Mutations in a minibinder against a Paraburkholderia Fis family transcriptional regulator

The target is a Fis family transcriptional regulator from Paraburkholderia, or possibly one domain of it: MLLPLPAATVRALSLESHTALAAVIAGHATAPVVNRLFKTLYLTWFLQQGMGELPETEAFRSAEAALMLCSRCVREGREWRLAEAGRVALCHILALNDHLLACAPAHCHAEATRRLRKLATSRALGASSDLP

The starting binder is a 65-residue minibinder with three helices: MTKKEAKKIIRKLQKKATEYKENKKNSNSKDIKEIIKMIIKVYKAFKDDPDIVDSLRAIVKILEA

Here is the predicted structure of the unmutated complex.
Amino acid sequence: MLLPLPAATVRALSLESHTALAAVIAGHATAPVVNRLFKTLYLTWFLQQGMGELPETEAFRSAEAALMLCSRCVREGREWRLAEAGRVALCHILALNDHLLACAPAHCHAEATRRLRKLATSRALGASSDLP
Amino acid sequence: MTKKEAKKIIRKLQKKATEYKENKKNSNSKDIKEIIKMIIKVYKAFKDDPDIVDSLRAIVKILEA
Repeated sequence: MLLPLPAATVRALSLESHTALAAVIAGHATAPVVNRLFKTLYLTWFLQQGMGELPETEAFRSAEAALMLCSRCVREGREWRLAEAGRVALCHILALNDHLLACAPAHCHAEATRRLRKLATSRALGASSDLP
Repeated sequence: MTKKEAKKIIRKLQKKATEYKENKKNSNSKDIKEIIKMIIKVYKAFKDDPDIVDSLRAIVKILEA
């Protein structure tokens, strides 16, 4: 049976992601907040692939670039504001994530989560300094 | 924190988020940080309550606009 994710799980994941984005938009970026958005970004990418959707490569690259810059500024203690292009890309990715979570069979989400965990492990030696 | 207290906080946060959006011209960054901090606090206490979580999502949507 290809059951979807429980609605409560989808709502919680969506709230966590959107709250993190609101914090970044407001200029209140911290390492946990930025890490949350990286997880959502890569989970969205893996989930999109696992569901056979055409990749949103440009939006993904723009969102990733914005998060990498934000992460660097947070690590260096510098003030930073999310550029409009980055905000648009991140809003788009989160909207896509909301859509995919609502549609995804639970096994697709489990596979995407496993790939995210594997990615995080491969970056573990420099995980908190996740810069390009 | 009780559910009744959380609902009172949510109503205050909705007002503050709306006022923040309407007065963005010279909005204090301290105000937005406190709104976000309180959203997170309520979420952590009631993450399994769909009514509370939905209410928090509505507040976040105001801030994202």

The site runs along a target helix from about A8 to A26 and ends at the loop residue H28. Its middle offers nonpolar surface at L15, T19, A22 and A23, bordered by the polar R11, S14 and H18. The binder covers it with helices 2 and 3.

All structures and effects on binding here are estimates from a structure prediction model, and none is a measurement. Each mutant is compared with its parent, the best design up to that point.

The first mutation is R to I at position 57, in helix 3, where the arginine hydrogen bonds to target S14 and rests on L15. Applied to this binder, it yields a much tighter predicted binder and becomes the parent. I57 lies against target R11 and L15. Binder L56 loses touch with L15, while binder K61 gains contact with target H18 and a salt bridge to D98. Isoleucine probably suits this spot because it covers nonpolar surface without bringing a positive charge near target R11.

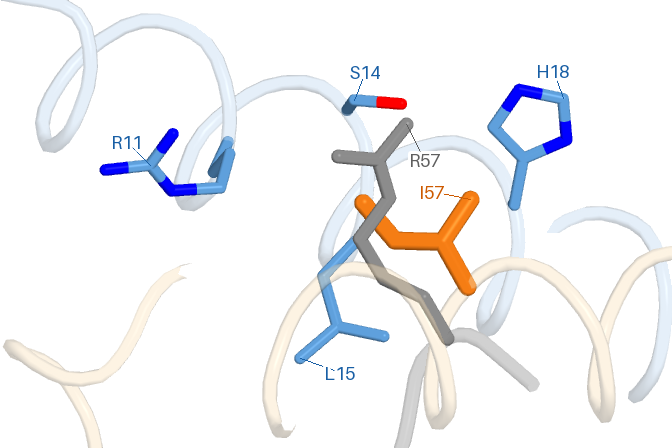
R to I at position 57, with the old side chain in gray, the new one in orange, and target R11, S14, L15 and H18 in blue. Each close-up shows one of several predicted models, with close polar atoms joined by dashes; the text counts only contacts that most of the models share.

In helix 2, I to L at position 32 alters a side chain that sits on target A26. In terms of predicted binding, this makes the binder inferior to the parent, and it is dropped. L32 still meets A26, so the contacts do not explain the loss.

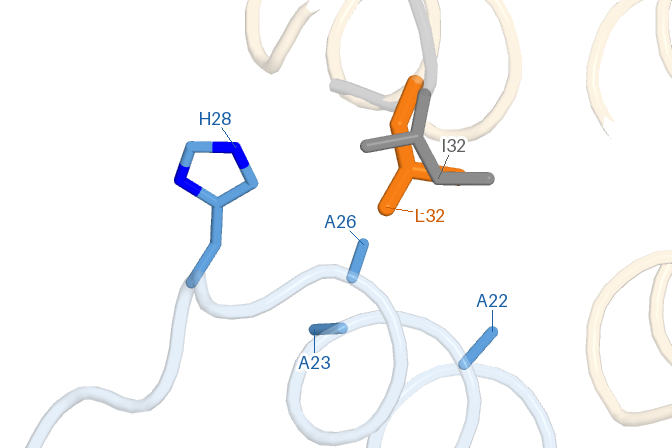
I to L at position 32, with target A22, A23, A26 and H28.

K to Y at position 61 replaces the helix 3 lysine that lies on target H18 and pairs with D98. Here the prediction is that binding is sharply down, so the lysine stays. Y61 keeps the H18 contact and hydrogen bonds to D98, and binder L56 returns to target L15. A neutral hydrogen bond seems a poor substitute for the charge pair.

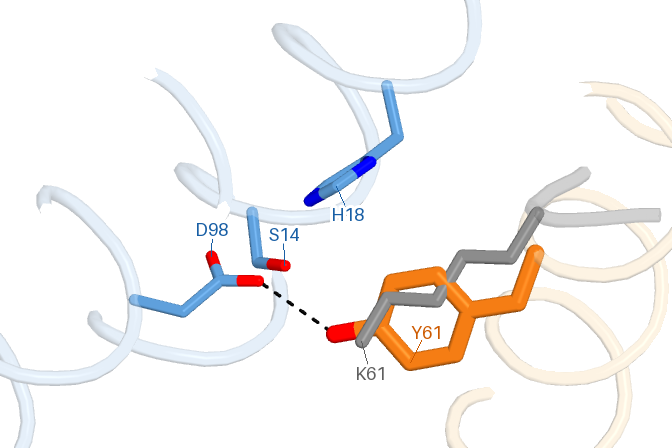
K to Y at position 61, with target S14, H18 and D98.

The next mutant combines S to N at position 29, Y to M at 43, V to E at 53 and V to L at 60. In the parent, S29 makes a backbone hydrogen bond to target H28, Y43 touches target L15, V53 touches target R11, and V60 covers target H18 and T19. The set is expected to leave binding about as it is, and it is not kept. N29 only grazes target A26, M43 and L60 keep the old partners, and E53 forms a salt bridge with target R11 and reaches L15. Binder I40 and P50 gain contact with target T19 and R11 respectively, while binder I36 leaves target A23. Gains and losses may cancel.

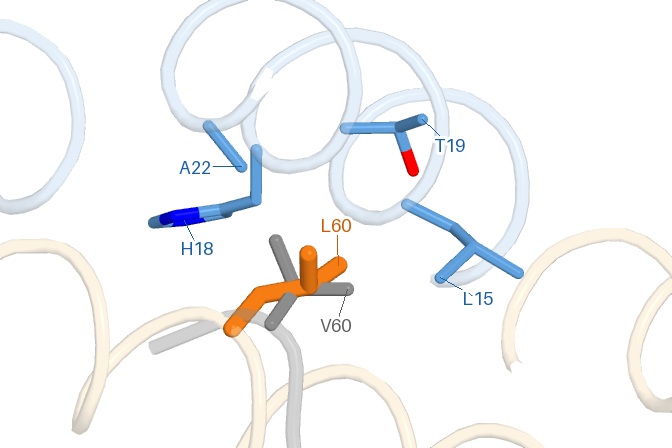
V to L at position 60, with target L15, H18, T19 and A22.

K to E at position 61 reverses the charge of the residue touching target H18 and D98. As modelled, this is a large loss for binding, and the parent stands. Binder L56 regains target L15, but E61 leaves H18 and sits close to D98, where the two acids probably repel each other.

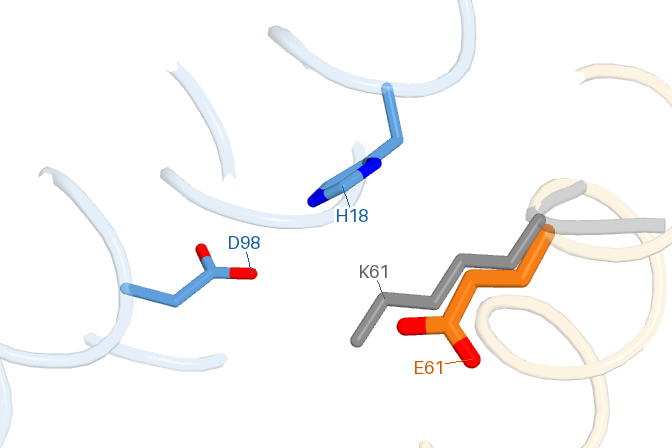
K to E at position 61, with target H18 and D98.

Y to K at position 20, I to Q at 36, Y to R at 43 and V to I at 60 come together. Y20, in helix 1, only brushes target A26, whereas I36 rests on target A23, Y43 on target L15, and V60 on target H18 and T19. These mutations yield a far looser predicted binder and are discarded. The mutant cannot be placed reliably on the target. Putting polar side chains on nonpolar surface at 36 and 43 is a plausible cause, though no mutation is isolated.

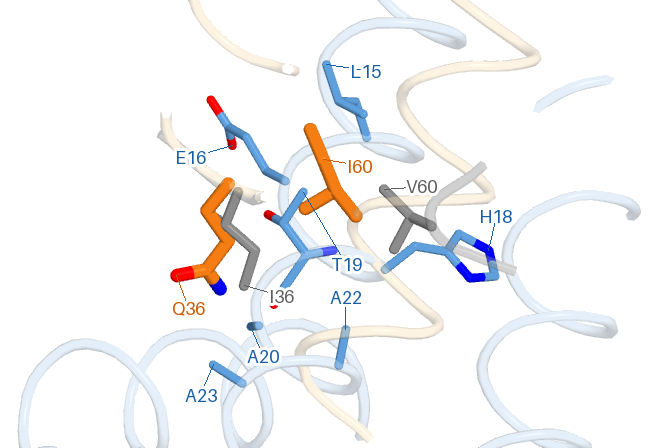
V to I at position 60 and I to Q at 36, with the mutant laid onto the parent's pose beside target L15, H18, T19, A22 and A23.

Another mutant carries Y to H at position 20, S to Y at 29, K to Y at 61 and E to D at 64. Y20 skims target A26, S29 bonds to target H28, and K61 meets target H18 and D98. E64 touches target H18, L21 and I25, with a hydrogen bond to H18 and a backbone one to R87. For binding the target, the combination is predicted to be far inferior to the parent, which is retained. No dependable binding geometry emerges. The tyrosine at 61, already costly alone, may account for much of this.

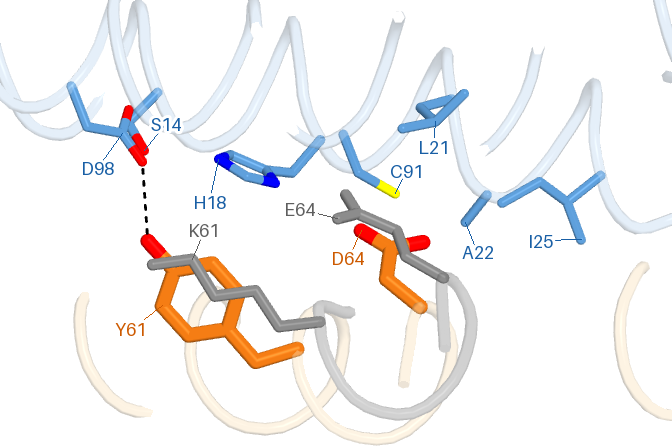
E to D at position 64 and K to Y at 61, with target H18, L21, I25 and D98.

V to K at position 53 changes a helix 3 residue that leans on target R11. The computed call is that binding is far down, and the valine stays. The position of the binder becomes uncertain, so there are no new contacts to read. Repulsion between the lysine and target R11 is a likely reason, consistent with glutamate being tolerated here in an earlier combination.

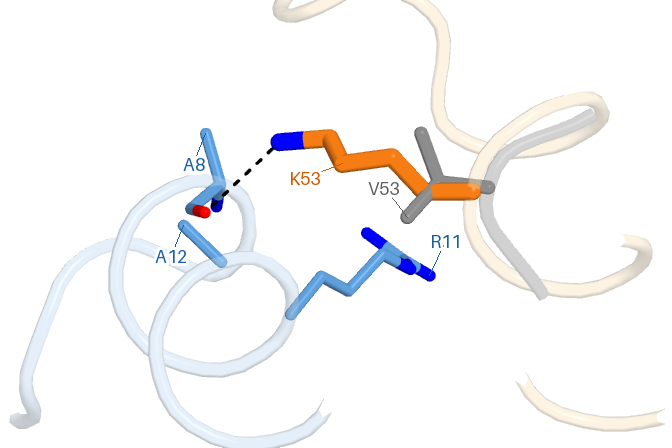
V to K at position 53, with target A8, R11 and A12.

Y to W at position 20, P to V at 50, D to E at 54 and A to L at 65 all fall on the rim of the interface. Y20 makes glancing contact with target A26, as do P50 and D54 with target R11 and A65 with target R87. Together they are expected to weaken binding greatly, and none is carried forward. The model finds no convincing arrangement for the complex, and the faint original contacts do not reveal why.

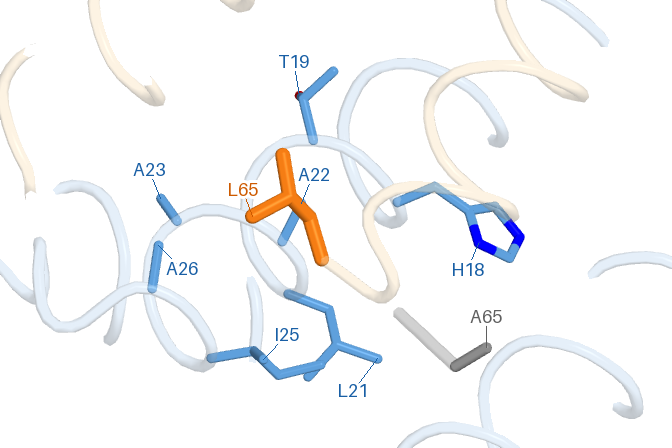
A to L at position 65, with the mutant laid onto the parent's pose and target H18, L21, A22, I25 and A26 drawn.

K to Q at position 61 puts a neutral amide in place of the lysine beside target H18 and D98. By the model's account, this is a large loss for binding, so the parent is unchanged. Q61 still touches H18, and binder P50 and L56 pick up target R11 and L15 respectively, but the salt bridge is gone. Tyrosine, glutamate and glutamine all fare badly here, which points to the positive charge as the feature that matters.

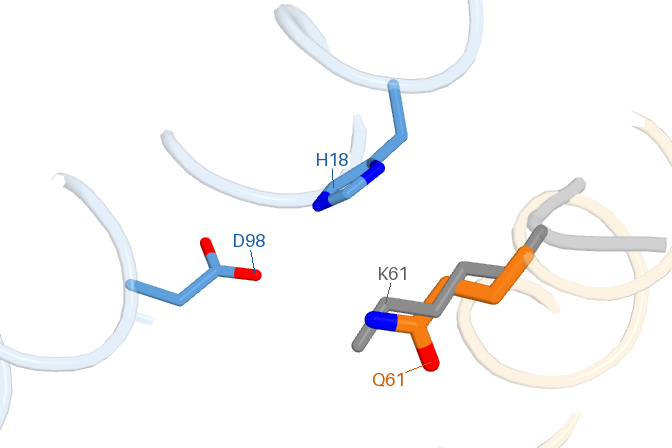
K to Q at position 61, with target H18 and D98.

K to L at position 33 replaces a helix 2 lysine that lies against target H28. Applied to the parent, it yields a tighter binder in the prediction and is kept. L33 also lies against H28, and binder S29 gains a hydrogen bond to that histidine. Leucine may give the ring a firmer nonpolar seat than a flexible lysine does.

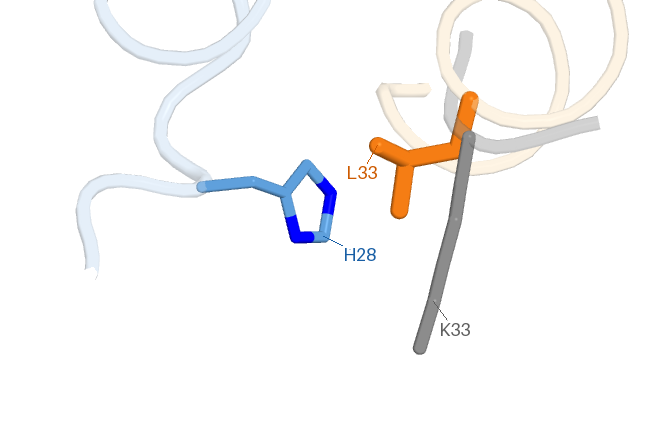
K to L at position 33, with target H28.

E to S at position 64 shortens the residue at the end of helix 3 that touches target H18, L21 and I25, hydrogen bonds to H18 and makes a backbone bond to R87. In terms of modelled binding, this makes the binder superior to the parent, which it replaces. S64 keeps only the L21 contact and the R87 bond, and binder S29 stops packing against target H28. Lost contacts do not explain a gain, though removing a negative charge from the neighborhood of target D98 might help.

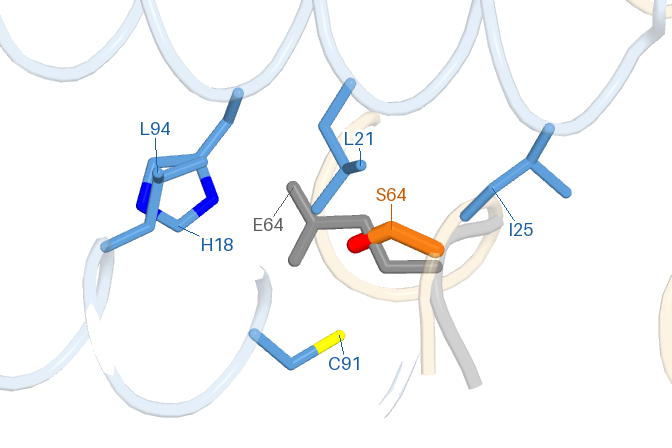
E to S at position 64, with target H18, L21, I25, C91 and L94.

M to E at position 38 affects a helix 2 residue with no lasting contact with the target. Predicted binding comes out flat, and the methionine is retained. E38 has no steady partner either, so this position probably lies outside the interface.

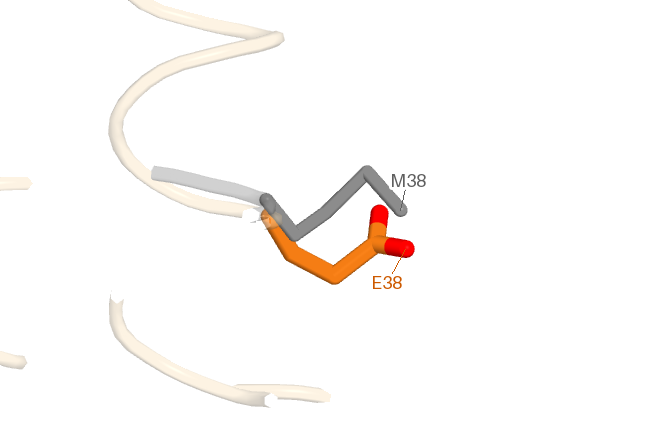
M to E at position 38, with no target residue near enough to draw.

L to K at position 63 changes the helix 3 leucine that covers target A22. It is expected to weaken binding and is not kept. K63 leaves A22 and only brushes target I25. The methyl group of an alanine offers nothing to a charge, so the likely cost is the lost nonpolar cover.

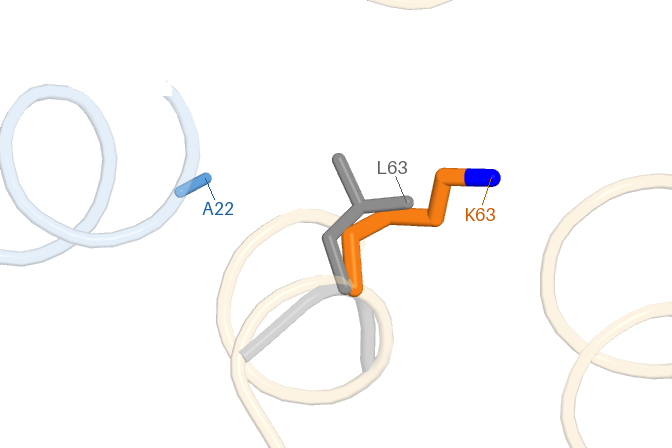
L to K at position 63, with target A22.

A to L at position 65 enlarges the binder's terminal residue, which in this parent makes a backbone hydrogen bond to target R87. As the model sees it, this makes little difference to binding, and the alanine stays. L65 merely grazes R87, and binder K24 comes near that like-charged arginine. This tolerance hints that L65 was not the main problem in the earlier rim mutant, although the parent has changed since.

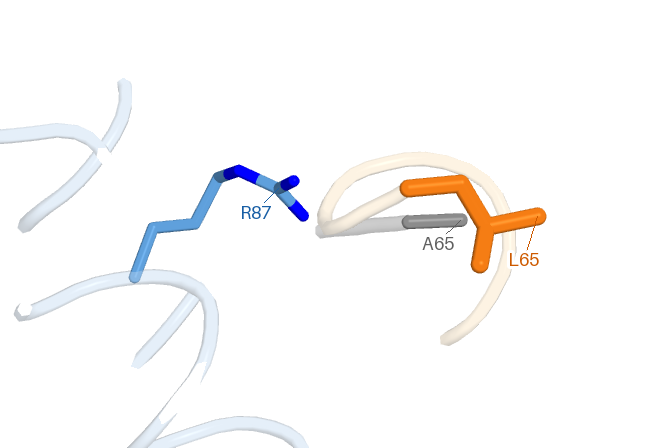
A to L at position 65, with target R87.

Y to P at position 43 swaps out the helix 2 tyrosine resting on target L15. It yields a looser predicted binder and is set aside. P43 has no stable contact with the target, and binder I36 loses target T19, although binder P50 gains target R11. Proline probably uncovers part of L15, and because it lacks a backbone amide hydrogen it may also disturb the helix.

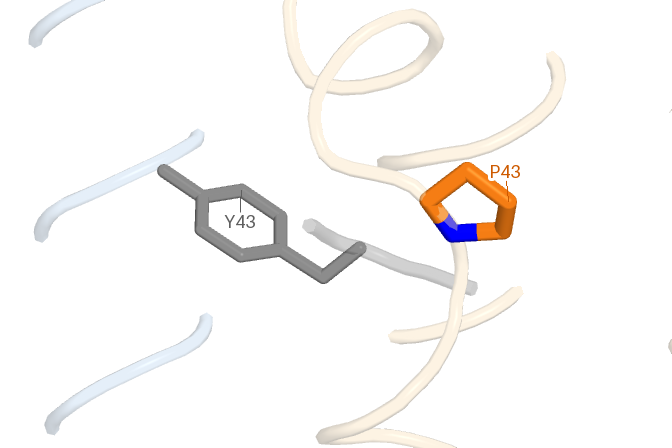
Y to P at position 43, with the parent laid onto the new pose and no target residue near enough to draw.

I to L at position 39, Y to V at 43, V to M at 53 and I to F at 57 are made together. I39 lightly touches target L15, Y43 sits on it, V53 meets target R11, and I57 contacts both. In expected binding, the mutant is far inferior to the parent and is dropped. It has no trustworthy placement on the target. All the new side chains are nonpolar, which suggests that shape matters around this patch, but no single mutation can be blamed.

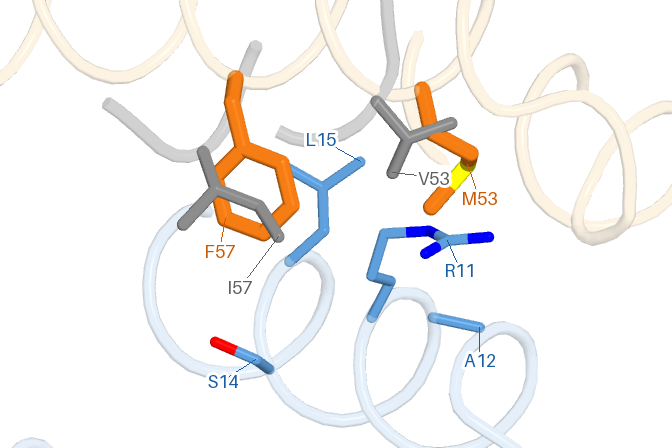
I to F at position 57 and V to M at 53, with target R11, A12, S14 and L15.

R to K at binder position 11 is combined with I to V at 32, P to A at 50 and V to A at 60. The binder's own R11, in helix 1, has no steady contact with the target. I32 sits on target A26, P50 skims target R11, and V60 covers target H18 and T19. The prediction here is that binding is up, and all four are kept. K11 stays clear of the interface, V32 and A60 keep the old partners, and A50 now settles against target R11. Binder S29 gains a backbone hydrogen bond to target H28 and binder I39 reaches target T19, while binder I36 loses target A22. Smaller side chains may let the helices sit closer, but the credit belongs to the set.

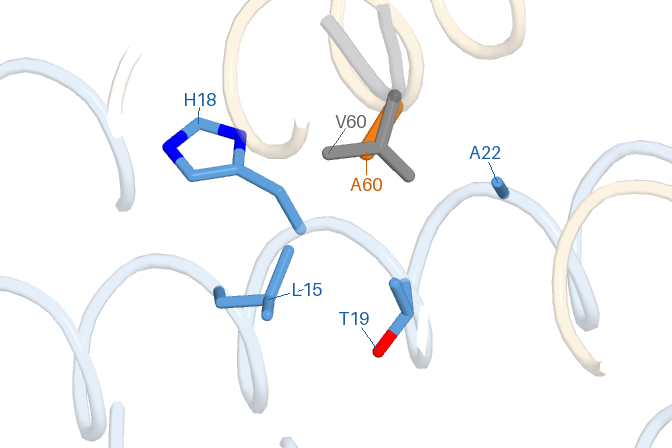
V to A at position 60, with target L15, H18, T19 and A22.

This mutant is the best design overall, with a confidently modelled interface and far better predicted binding than the start. It carries K11, V32, L33, A50, I57, A60 and S64 in place of the original residues: MTKKEAKKIIKKLQKKATEYKENKKNSNSKDVLEIIKMIIKVYKAFKDDADIVDSLIAIAKILSA

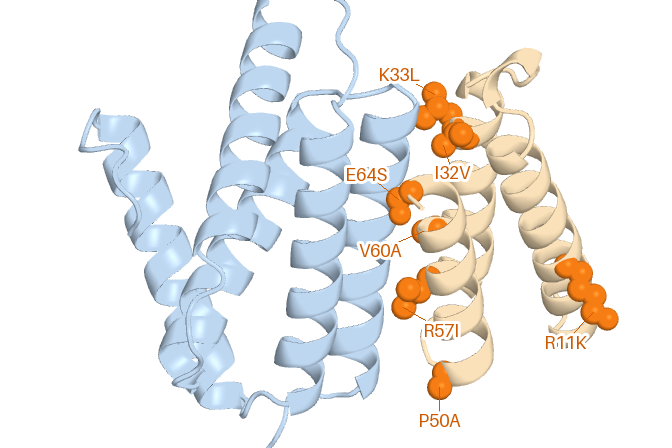
The whole final complex, with the target in pale blue, the binder in pale orange, and the side chains that differ from the start as orange spheres.

Against this target, the predictions favor a mostly nonpolar binding face with one well-placed positive charge, the lysine at binder position 61 that pairs with target D98. Around target R11 and L15, they favor isoleucine at 57, supported by binder I39, Y43, A50, V53 and L56. Further along, binder I36 covers target T19 and A23, and binder L63 covers target A22. Target H28 is best served by leucine at 33 alongside the hydrogen-bonding S29. Serine is favored over glutamate at 64, while the evidence for valine at 32 and alanine at 50 and 60 comes only from a combination.

The predictions argue against losing the charge at 61 and against adding positive charge at 53 or 57, beside target R11. They also disfavor lysine at 63, proline at 43 and leucine at 32. Reshaping several side chains around target L15 at once looks risky, even when all the replacements are nonpolar.